The binder covers a patch on a probable chorismate pyruvate-lyase from Methylophaga, made up of a helical stretch, the neighbouring strands and loops, and the start of the chain. It is a 75-residue minibinder that docks mainly through two helices. All structures and binding changes here are computed predictions, not experimental observations.

Target sequence: MKHWTNWLPARKPSLPYDLREWLTDSGSLTKRLQSVSEQAVNVELLHYDWHTALPEESLFLQQPLRRIQLEREVLLCDGDRPEIYARTIIPQSTYQVLPSRFDNLGTKPLGQMLFDEPTLSRSDIQVACLTSQHWLYQLATEWLDIRPDILWARRSCFYLKGNPVLVCEIFLPSEKWSHV

Starting binder: MILSTLDVREGRASLEASLTDDGYLEVRLRDEEGEVREYRIPSDESIVEAEGEIARKRLPRELRRKFLRFLIRIQ

Folding the sequences together gives this model.
Amino acid sequence: MKHWTNWLPARKPSLPYDLREWLTDSGSLTKRLQSVSEQAVNVELLHYDWHTALPEESLFLQQPLRRIQLEREVLLCDGDRPEIYARTIIPQSTYQVLPSRFDNLGTKPLGQMLFDEPTLSRSDIQVACLTSQHWLYQLATEWLDIRPDILWARRSCFYLKGNPVLVCEIFLPSEKWSHV
Amino acid sequence: MILSTLDVREGRASLEASLTDDGYLEVRLRDEEGEVREYRIPSDESIVEAEGEIARKRLPRELRRKFLRFLIRIQ
């Protein structure tokens, strides 16, 4: 499909050396980012509202293409330097599990809310190389002054009491890693 | 016939976009300086042209975000 991301199991593509551990980390990316950051890592909230997700996201979540879902977009920043663009898609059924918690999430780390749930489970991590032809590239680079040739991304689905949440992280240009 | 529309404003800037039934995206924008520009592009090429040429260079971020979301919705 035109503009759809080619998601692959993380073991399939040759991953950039500097990004391999980031793309495959099953733990908190916020904590890993903090461990290599000069300043406190903060979360900048870009968008938090109901909207139709990308067709590829709705398909992954097994949701109807026209269904509005709660979308969260944030930048994980080292001080004022954006490092990771994160996009979360929350189906209506998942929102209904903890509506007050989602309503009050703001800039709090989503991982903290998810990892506090004792029944949390997670799908395998998928990865992709993004170019300007991809929707996710355009969403991520909206916040940049430059347009890099490629970006690497990962996604996985968390299950909150059996209800899915799609989390996608896109690694922005940084001295902490190289995309080649 | 017009299948879907977007009409948004931020300060002096504005954006009107329409998806036509013959597969075109028609865009009329006013930038912060009041300059008006009009475009008619094939809707299947819209993401690259709209982001690069139309929106990123000319509109404030909030309008650019609304435009990108409109483009996603009409897919």

## Round 1: positions 43 and 51

With alanine in place of Ser43 and valine in place of Glu51, binding is predicted to improve. Loop position 43 makes no steady contact either way. Glu51, in the first helix, lay against the target's Gln138, while valine has no steady partner. The gain may be indirect, since binder Val48 now meets target His134 and binder Glu49 hydrogen-bonds to target Ser132. This design becomes the current lead.

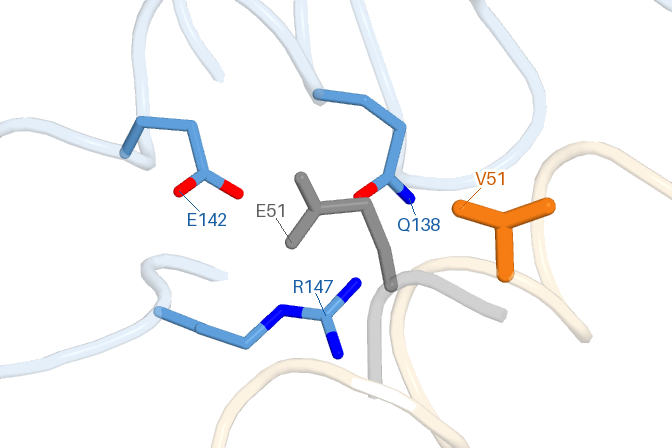
Valine in place of Glu51 near target Gln138, Glu142 and Arg147, with the old side chain gray, the new one orange and target residues blue. Each close-up shows one of several predicted models, with close polar atoms joined by dashes; the text goes by what most predictions agree on, which may be fewer bonds.

## Round 2: positions 49 and 73

Leucine in place of Glu49 plus histidine in place of Arg73, versus the current lead: stronger predicted binding. Leucine gives up the hydrogen bond to target Ser132 but rests against His3, Gln133 and Trp135, whose rings plausibly suit a nonpolar neighbour. In the second helix, His73 keeps the backbone bond to target Arg66 and adds a hydrogen bond to Thr52. Either could be responsible, and both carry forward.

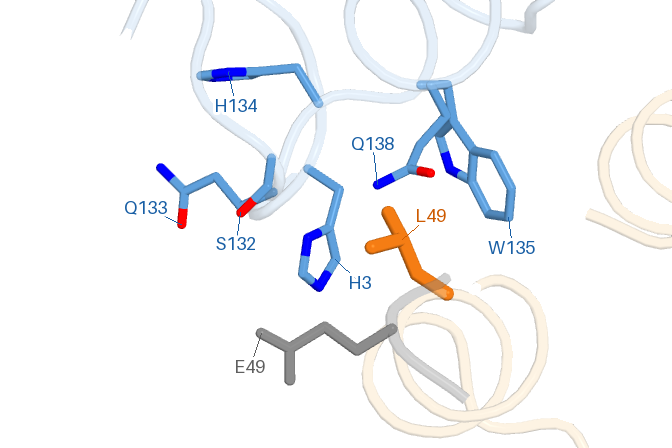
Leucine in place of Glu49 by target His3, Gln133 and Trp135, with the old binder overlaid on the new pose.

## Round 3: positions 45 and 46

Serine in place of Glu45, with glutamate in place of Ser46, disfavors binding in the model. Glu45, in the loop before the first helix, touched target His3 and hydrogen-bonded to Trp135; serine, probably too short, only grazes Lys2 and His3. Glu46 trades a hydrogen bond to target His3 for contact with Lys2. The lead stands.

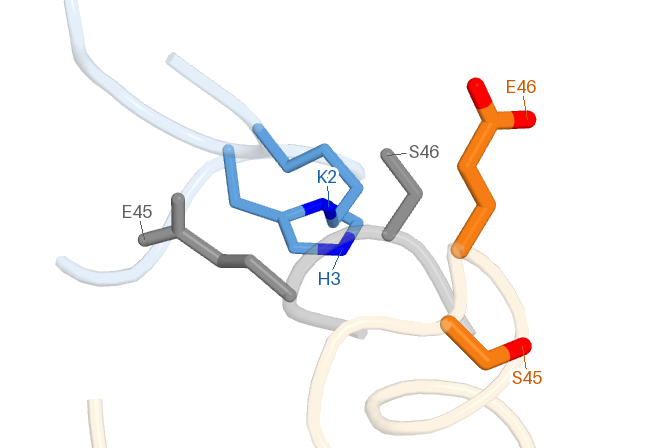
Serine in place of Glu45 and glutamate in place of Ser46 by target Lys2 and His3, with the old binder overlaid on the new pose.

## Round 4: positions 45 and 69

Given asparagine in place of Glu45 and threonine in place of Arg69, predicted binding drops sharply. From the second helix, Arg69 reached the target's strands, hydrogen-bonding to His47 and His51 and forming a salt bridge with Glu73. Short, neutral threonine merely touches His51. Asn45 loses target His3 and Trp135, and the pose shifts. Neither is kept.

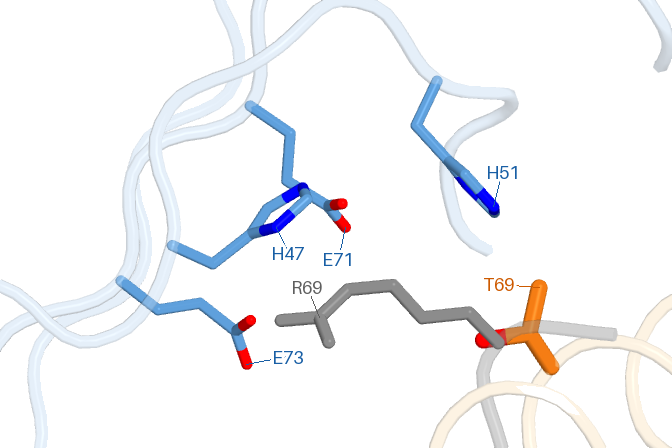
Threonine in place of Arg69 near target His47, His51 and Glu73.

## Round 5: positions 49 and 68

For this binder, valine in place of Leu49 with histidine in place of Leu68 is predicted to hinder binding badly. The smaller valine retains only target Gln133. His68, in the second helix, gains a hydrogen bond to target Glu142 but loses Leu139. Both changes give up nonpolar contact, which the new bond apparently cannot offset, so both leucines stay.

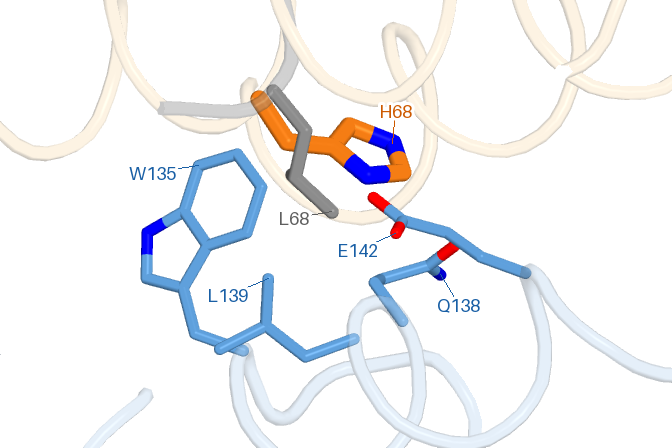
Histidine in place of Leu68 beside target Trp135, Gln138, Leu139 and Glu142.

## Round 6: positions 69 and 71

If histidine goes in place of Arg69 and isoleucine in place of Leu71, binding is expected to weaken greatly. Histidine touches target His51 but loses the hydrogen bonds and salt bridge. Ile71 meets target Trp135 as leucine did, making position 69 the likelier cause. The lead is unchanged.

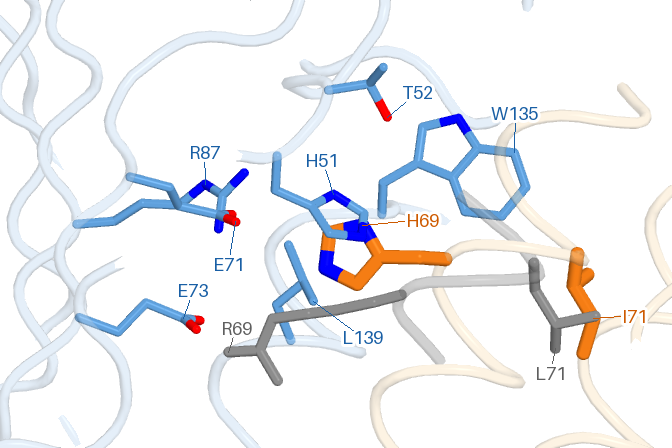
Histidine in place of Arg69 and isoleucine in place of Leu71 near target His51, Glu73 and Trp135.

## Round 7: positions 65 and 70

Isoleucine in place of Arg65 plus methionine in place of Phe70, versus the current lead: much weaker in the model. Ile65, in the second helix, touches target Glu142 and Trp143 but cannot replace arginine's hydrogen bond to the backbone of target Leu46. Position 70 has no steady target contact, though it could affect the binder's fold. Both are dropped.

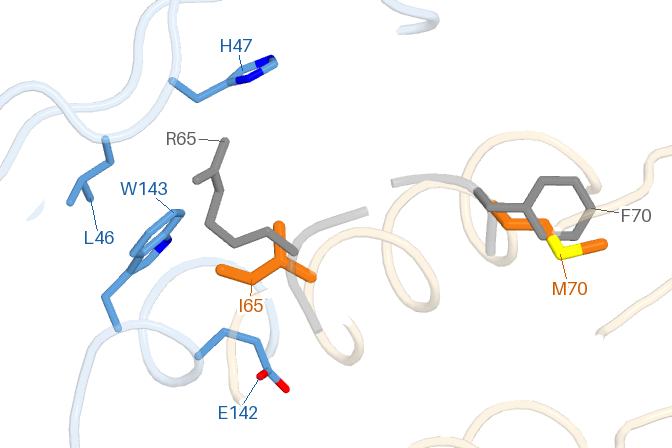
Isoleucine in place of Arg65 and methionine in place of Phe70, with target Leu46, Glu142 and Trp143.

## Round 8: positions 49 and 72

Tyrosine in place of Leu49, with threonine in place of Ile72, strongly disfavors predicted binding. Tyrosine, perhaps too bulky for leucine's niche, only brushes target Ser132 and Gln138. Ile72, in the second helix, sat against the target's hydrophobic Leu54, Trp135 and Leu139; the smaller, more polar threonine loses Leu139. The lead holds.

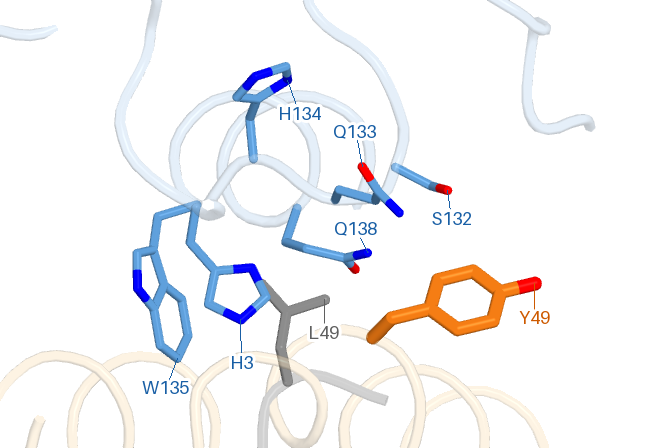
Tyrosine in place of Leu49 near target His3, Ser132, Trp135 and Gln138.

## Round 9: position 51

Given arginine in place of Val51, predicted binding rises. Valine had no steady partner, whereas arginine is long enough to hydrogen-bond to target Ser132. The pose shifts too: binder Ile47 gains target His3, Gln133 and His134, while binder Glu45 leaves His3 and Trp135. This lone substitution earns the credit, though perhaps partly through that repositioning, and gives the new lead.

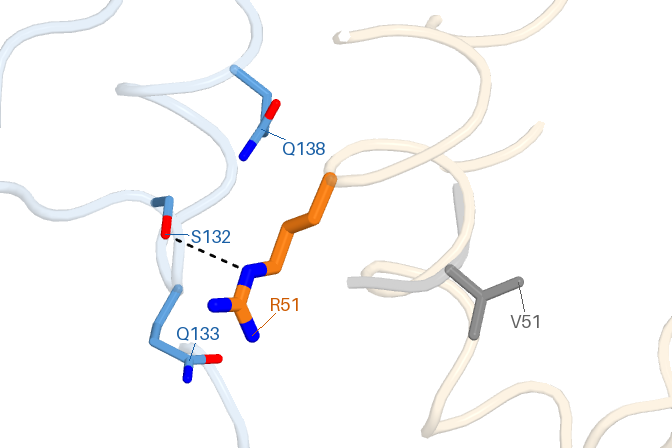
Arginine in place of Val51 near target Ser132, Gln133 and Gln138, with the old binder overlaid on the new pose.

## Round 10: positions 47 and 75

Proline in place of Ile47 with arginine in place of Gln75 hinders modelled binding severely. Ile47 nestled among target His3, Gln133, His134, Trp135 and Gln138. Proline retains only Trp135 and may distort the first helix. At the binder's tail, arginine loses glutamine's contact with target Trp135 and scarcely reaches Pro55 and Arg66. Neither carries forward.

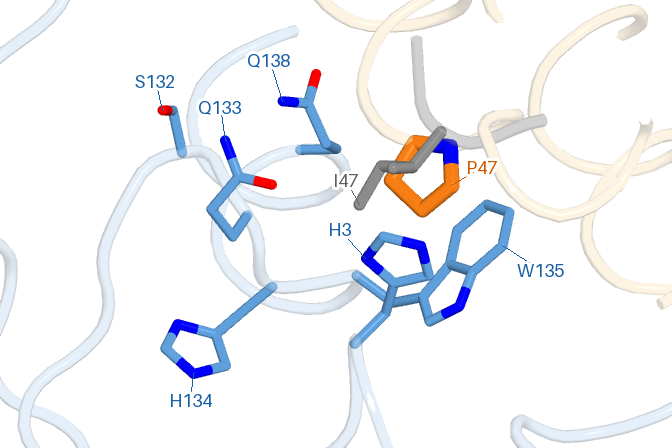
Proline in place of Ile47 among target His3, Gln133, His134, Trp135 and Gln138.

## Round 11: positions 57 and 65

With leucine in place of Lys57 and tryptophan in place of Arg65, binding is predicted to weaken considerably. The loop residue Lys57 hydrogen-bonded to the backbone of target Leu144, and leucine finds no steady partner. Trp65 touches target His47 and Trp143, but the salt bridge to Glu73 becomes a hydrogen bond. Losing these positive charges may be the cost, and the lead stays.

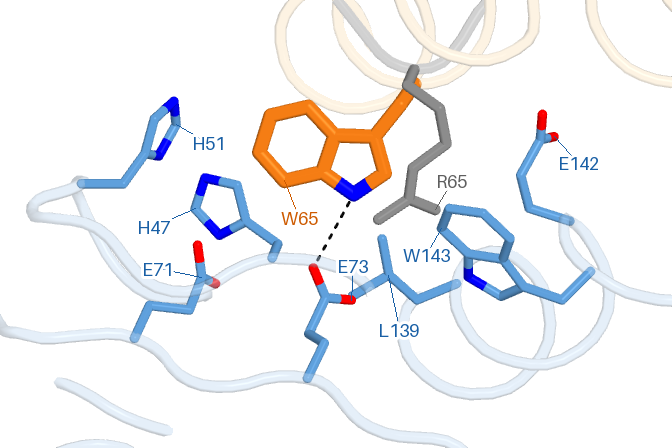
Tryptophan in place of Arg65 by target His47, Glu73 and Trp143.

## Round 12: position 64

Tyrosine in place of Arg64, versus the current lead: far weaker predicted binding. From the second helix, Arg64 formed a salt bridge with target Glu142, which neutral tyrosine hardly touches. Binder Arg65 takes up that pairing, but binder Arg51 loses target Ser132. With no other substitution involved, this argues well for keeping Arg64.

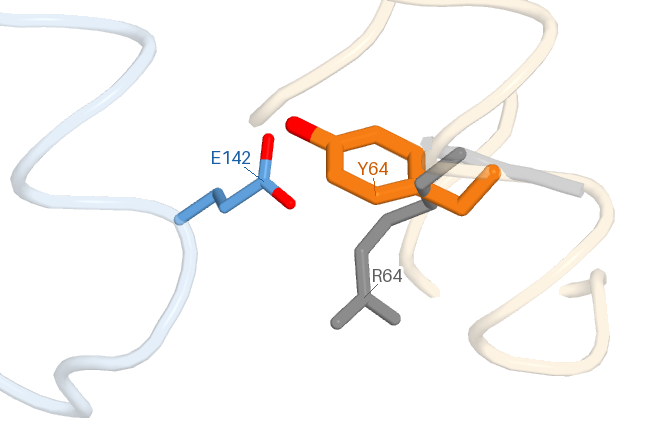
Tyrosine in place of Arg64 beside target Glu142.

## Round 13: positions 54 and 74

Glycine in place of Ile54, with valine in place of Ile74, heavily disfavors binding in the model. Ile54 only skimmed target Glu142, but glycine may loosen the first helix. Val74, near the binder's end, loses the backbone hydrogen bond to target Arg66, presumably through a local shift, since valine has the same backbone. Both isoleucines remain.

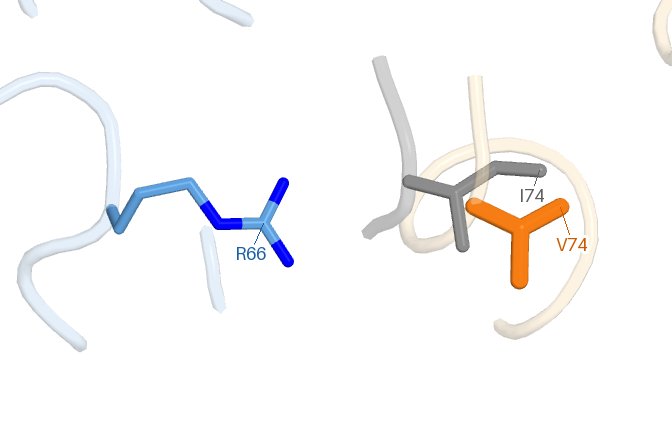
Valine in place of Ile74 near target Arg66.

## Round 14: positions 68 and 75

Given methionine in place of Leu68 and glutamate in place of Gln75, computed binding drops steeply. Methionine keeps target Trp135, Gln138 and Leu139. Glu75 leaves target Pro55 and hydrogen-bonds to His3 and Trp135, while binder Arg69 loses contact with target His47 and its backbone bond to His51. These changes don't clearly explain so large a loss. The pair is discarded.

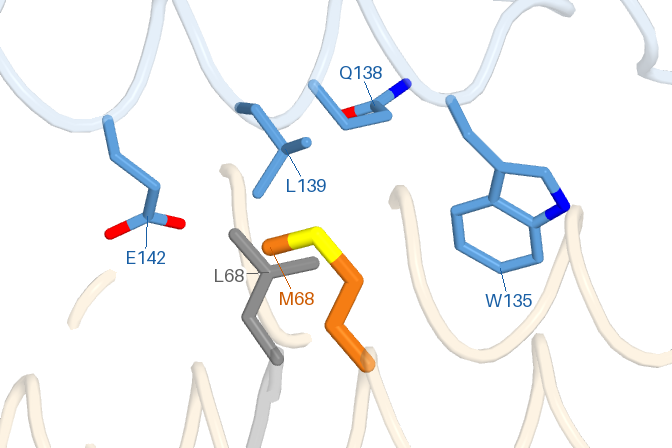
Methionine in place of Leu68 beside target Trp135, Gln138 and Leu139.

## Round 15: positions 54 and 69

For this binder, asparagine in place of Ile54 with phenylalanine in place of Arg69 greatly hinders predicted binding. Asn54 has no steady target contact. Phe69 touches target His51 and Leu139 but gives up His47 and the backbone bond to His51, suggesting that bulk is no substitute for arginine's reach and polarity. The lead is retained.

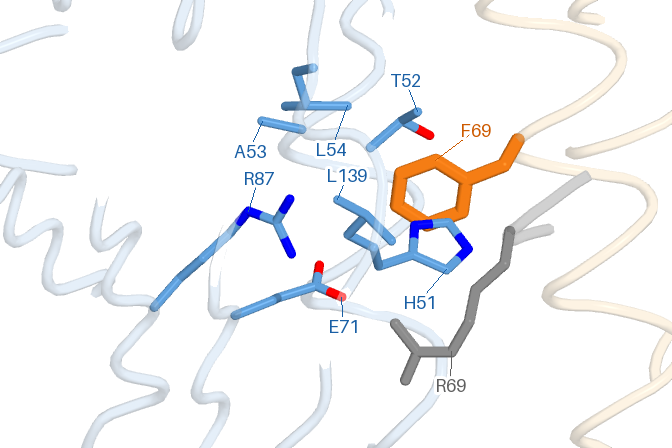
Phenylalanine in place of Arg69 near target His51 and Leu139.

## Round 16: positions 51 and 54

If isoleucine goes in place of Arg51 and arginine in place of Ile54, binding is expected to weaken markedly. Neither has a steady partner, and the bond to target Ser132 disappears. The pose shifts, with binder Ile47 losing the target His3, Gln133 and His134 contacts it gained in round 9. That fits a positioning role for Arg51, though position 54 may contribute. Neither is adopted.

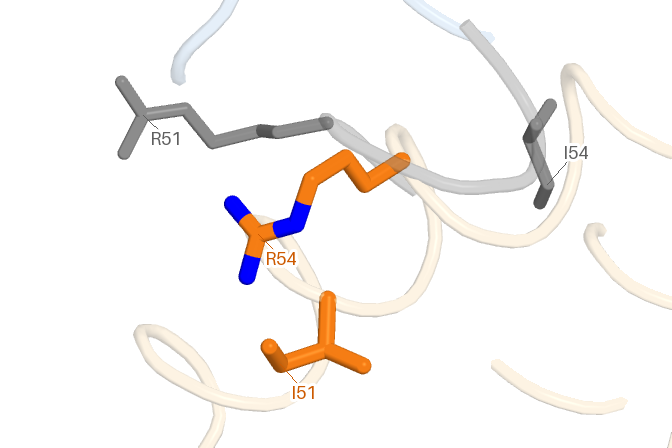
Isoleucine in place of Arg51 and arginine in place of Ile54, with the old binder overlaid on the new pose and no target residue close enough to draw.

## What this target wants

The best design comes from round 9 and carries Ala43, Leu49, Arg51 and His73. Its predicted binding is far better than the starting binder's, and its interface is modelled with confidence.

Final binder: MILSTLDVREGRASLEASLTDDGYLEVRLRDEEGEVREYRIPADESIVLARGEIARKRLPRELRRKFLRFLIHIQ

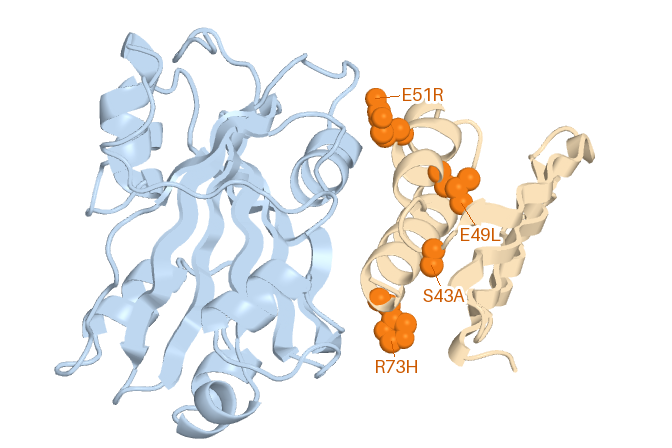
The final complex, with the target pale blue, the binder pale orange and side chains that differ from the start as orange spheres.

The predictions favor aliphatic side chains around the target's Trp135. Binder Ile47 covers it from the first helix, and Leu68, Leu71 and Ile72 from the second, with Leu68 and Ile72 also reaching target Leu139. Binder Leu49 is favored too, although its contacts are not prominent in the final pose.

Around that centre, they favor long, positively charged binder residues: Arg51 for target Ser132, Lys57 for the Leu144 backbone, Arg64 for Glu142, Arg65 for Glu73 and Trp143, and Arg69 for His47 and His51. At the edges, binder Glu45 pairs with target Lys2, His73 bonds to Thr52, and Gln75 rests on Pro55 and Trp135.

The predictions argue against neutralizing those positive residues, putting smaller or more polar side chains into the hydrophobic centre, and placing proline or glycine in the first helix. They also favor keeping binder Ile54 despite its minimal target contact. Only positions 51 and 64 were changed alone, so the other preferences are less certain.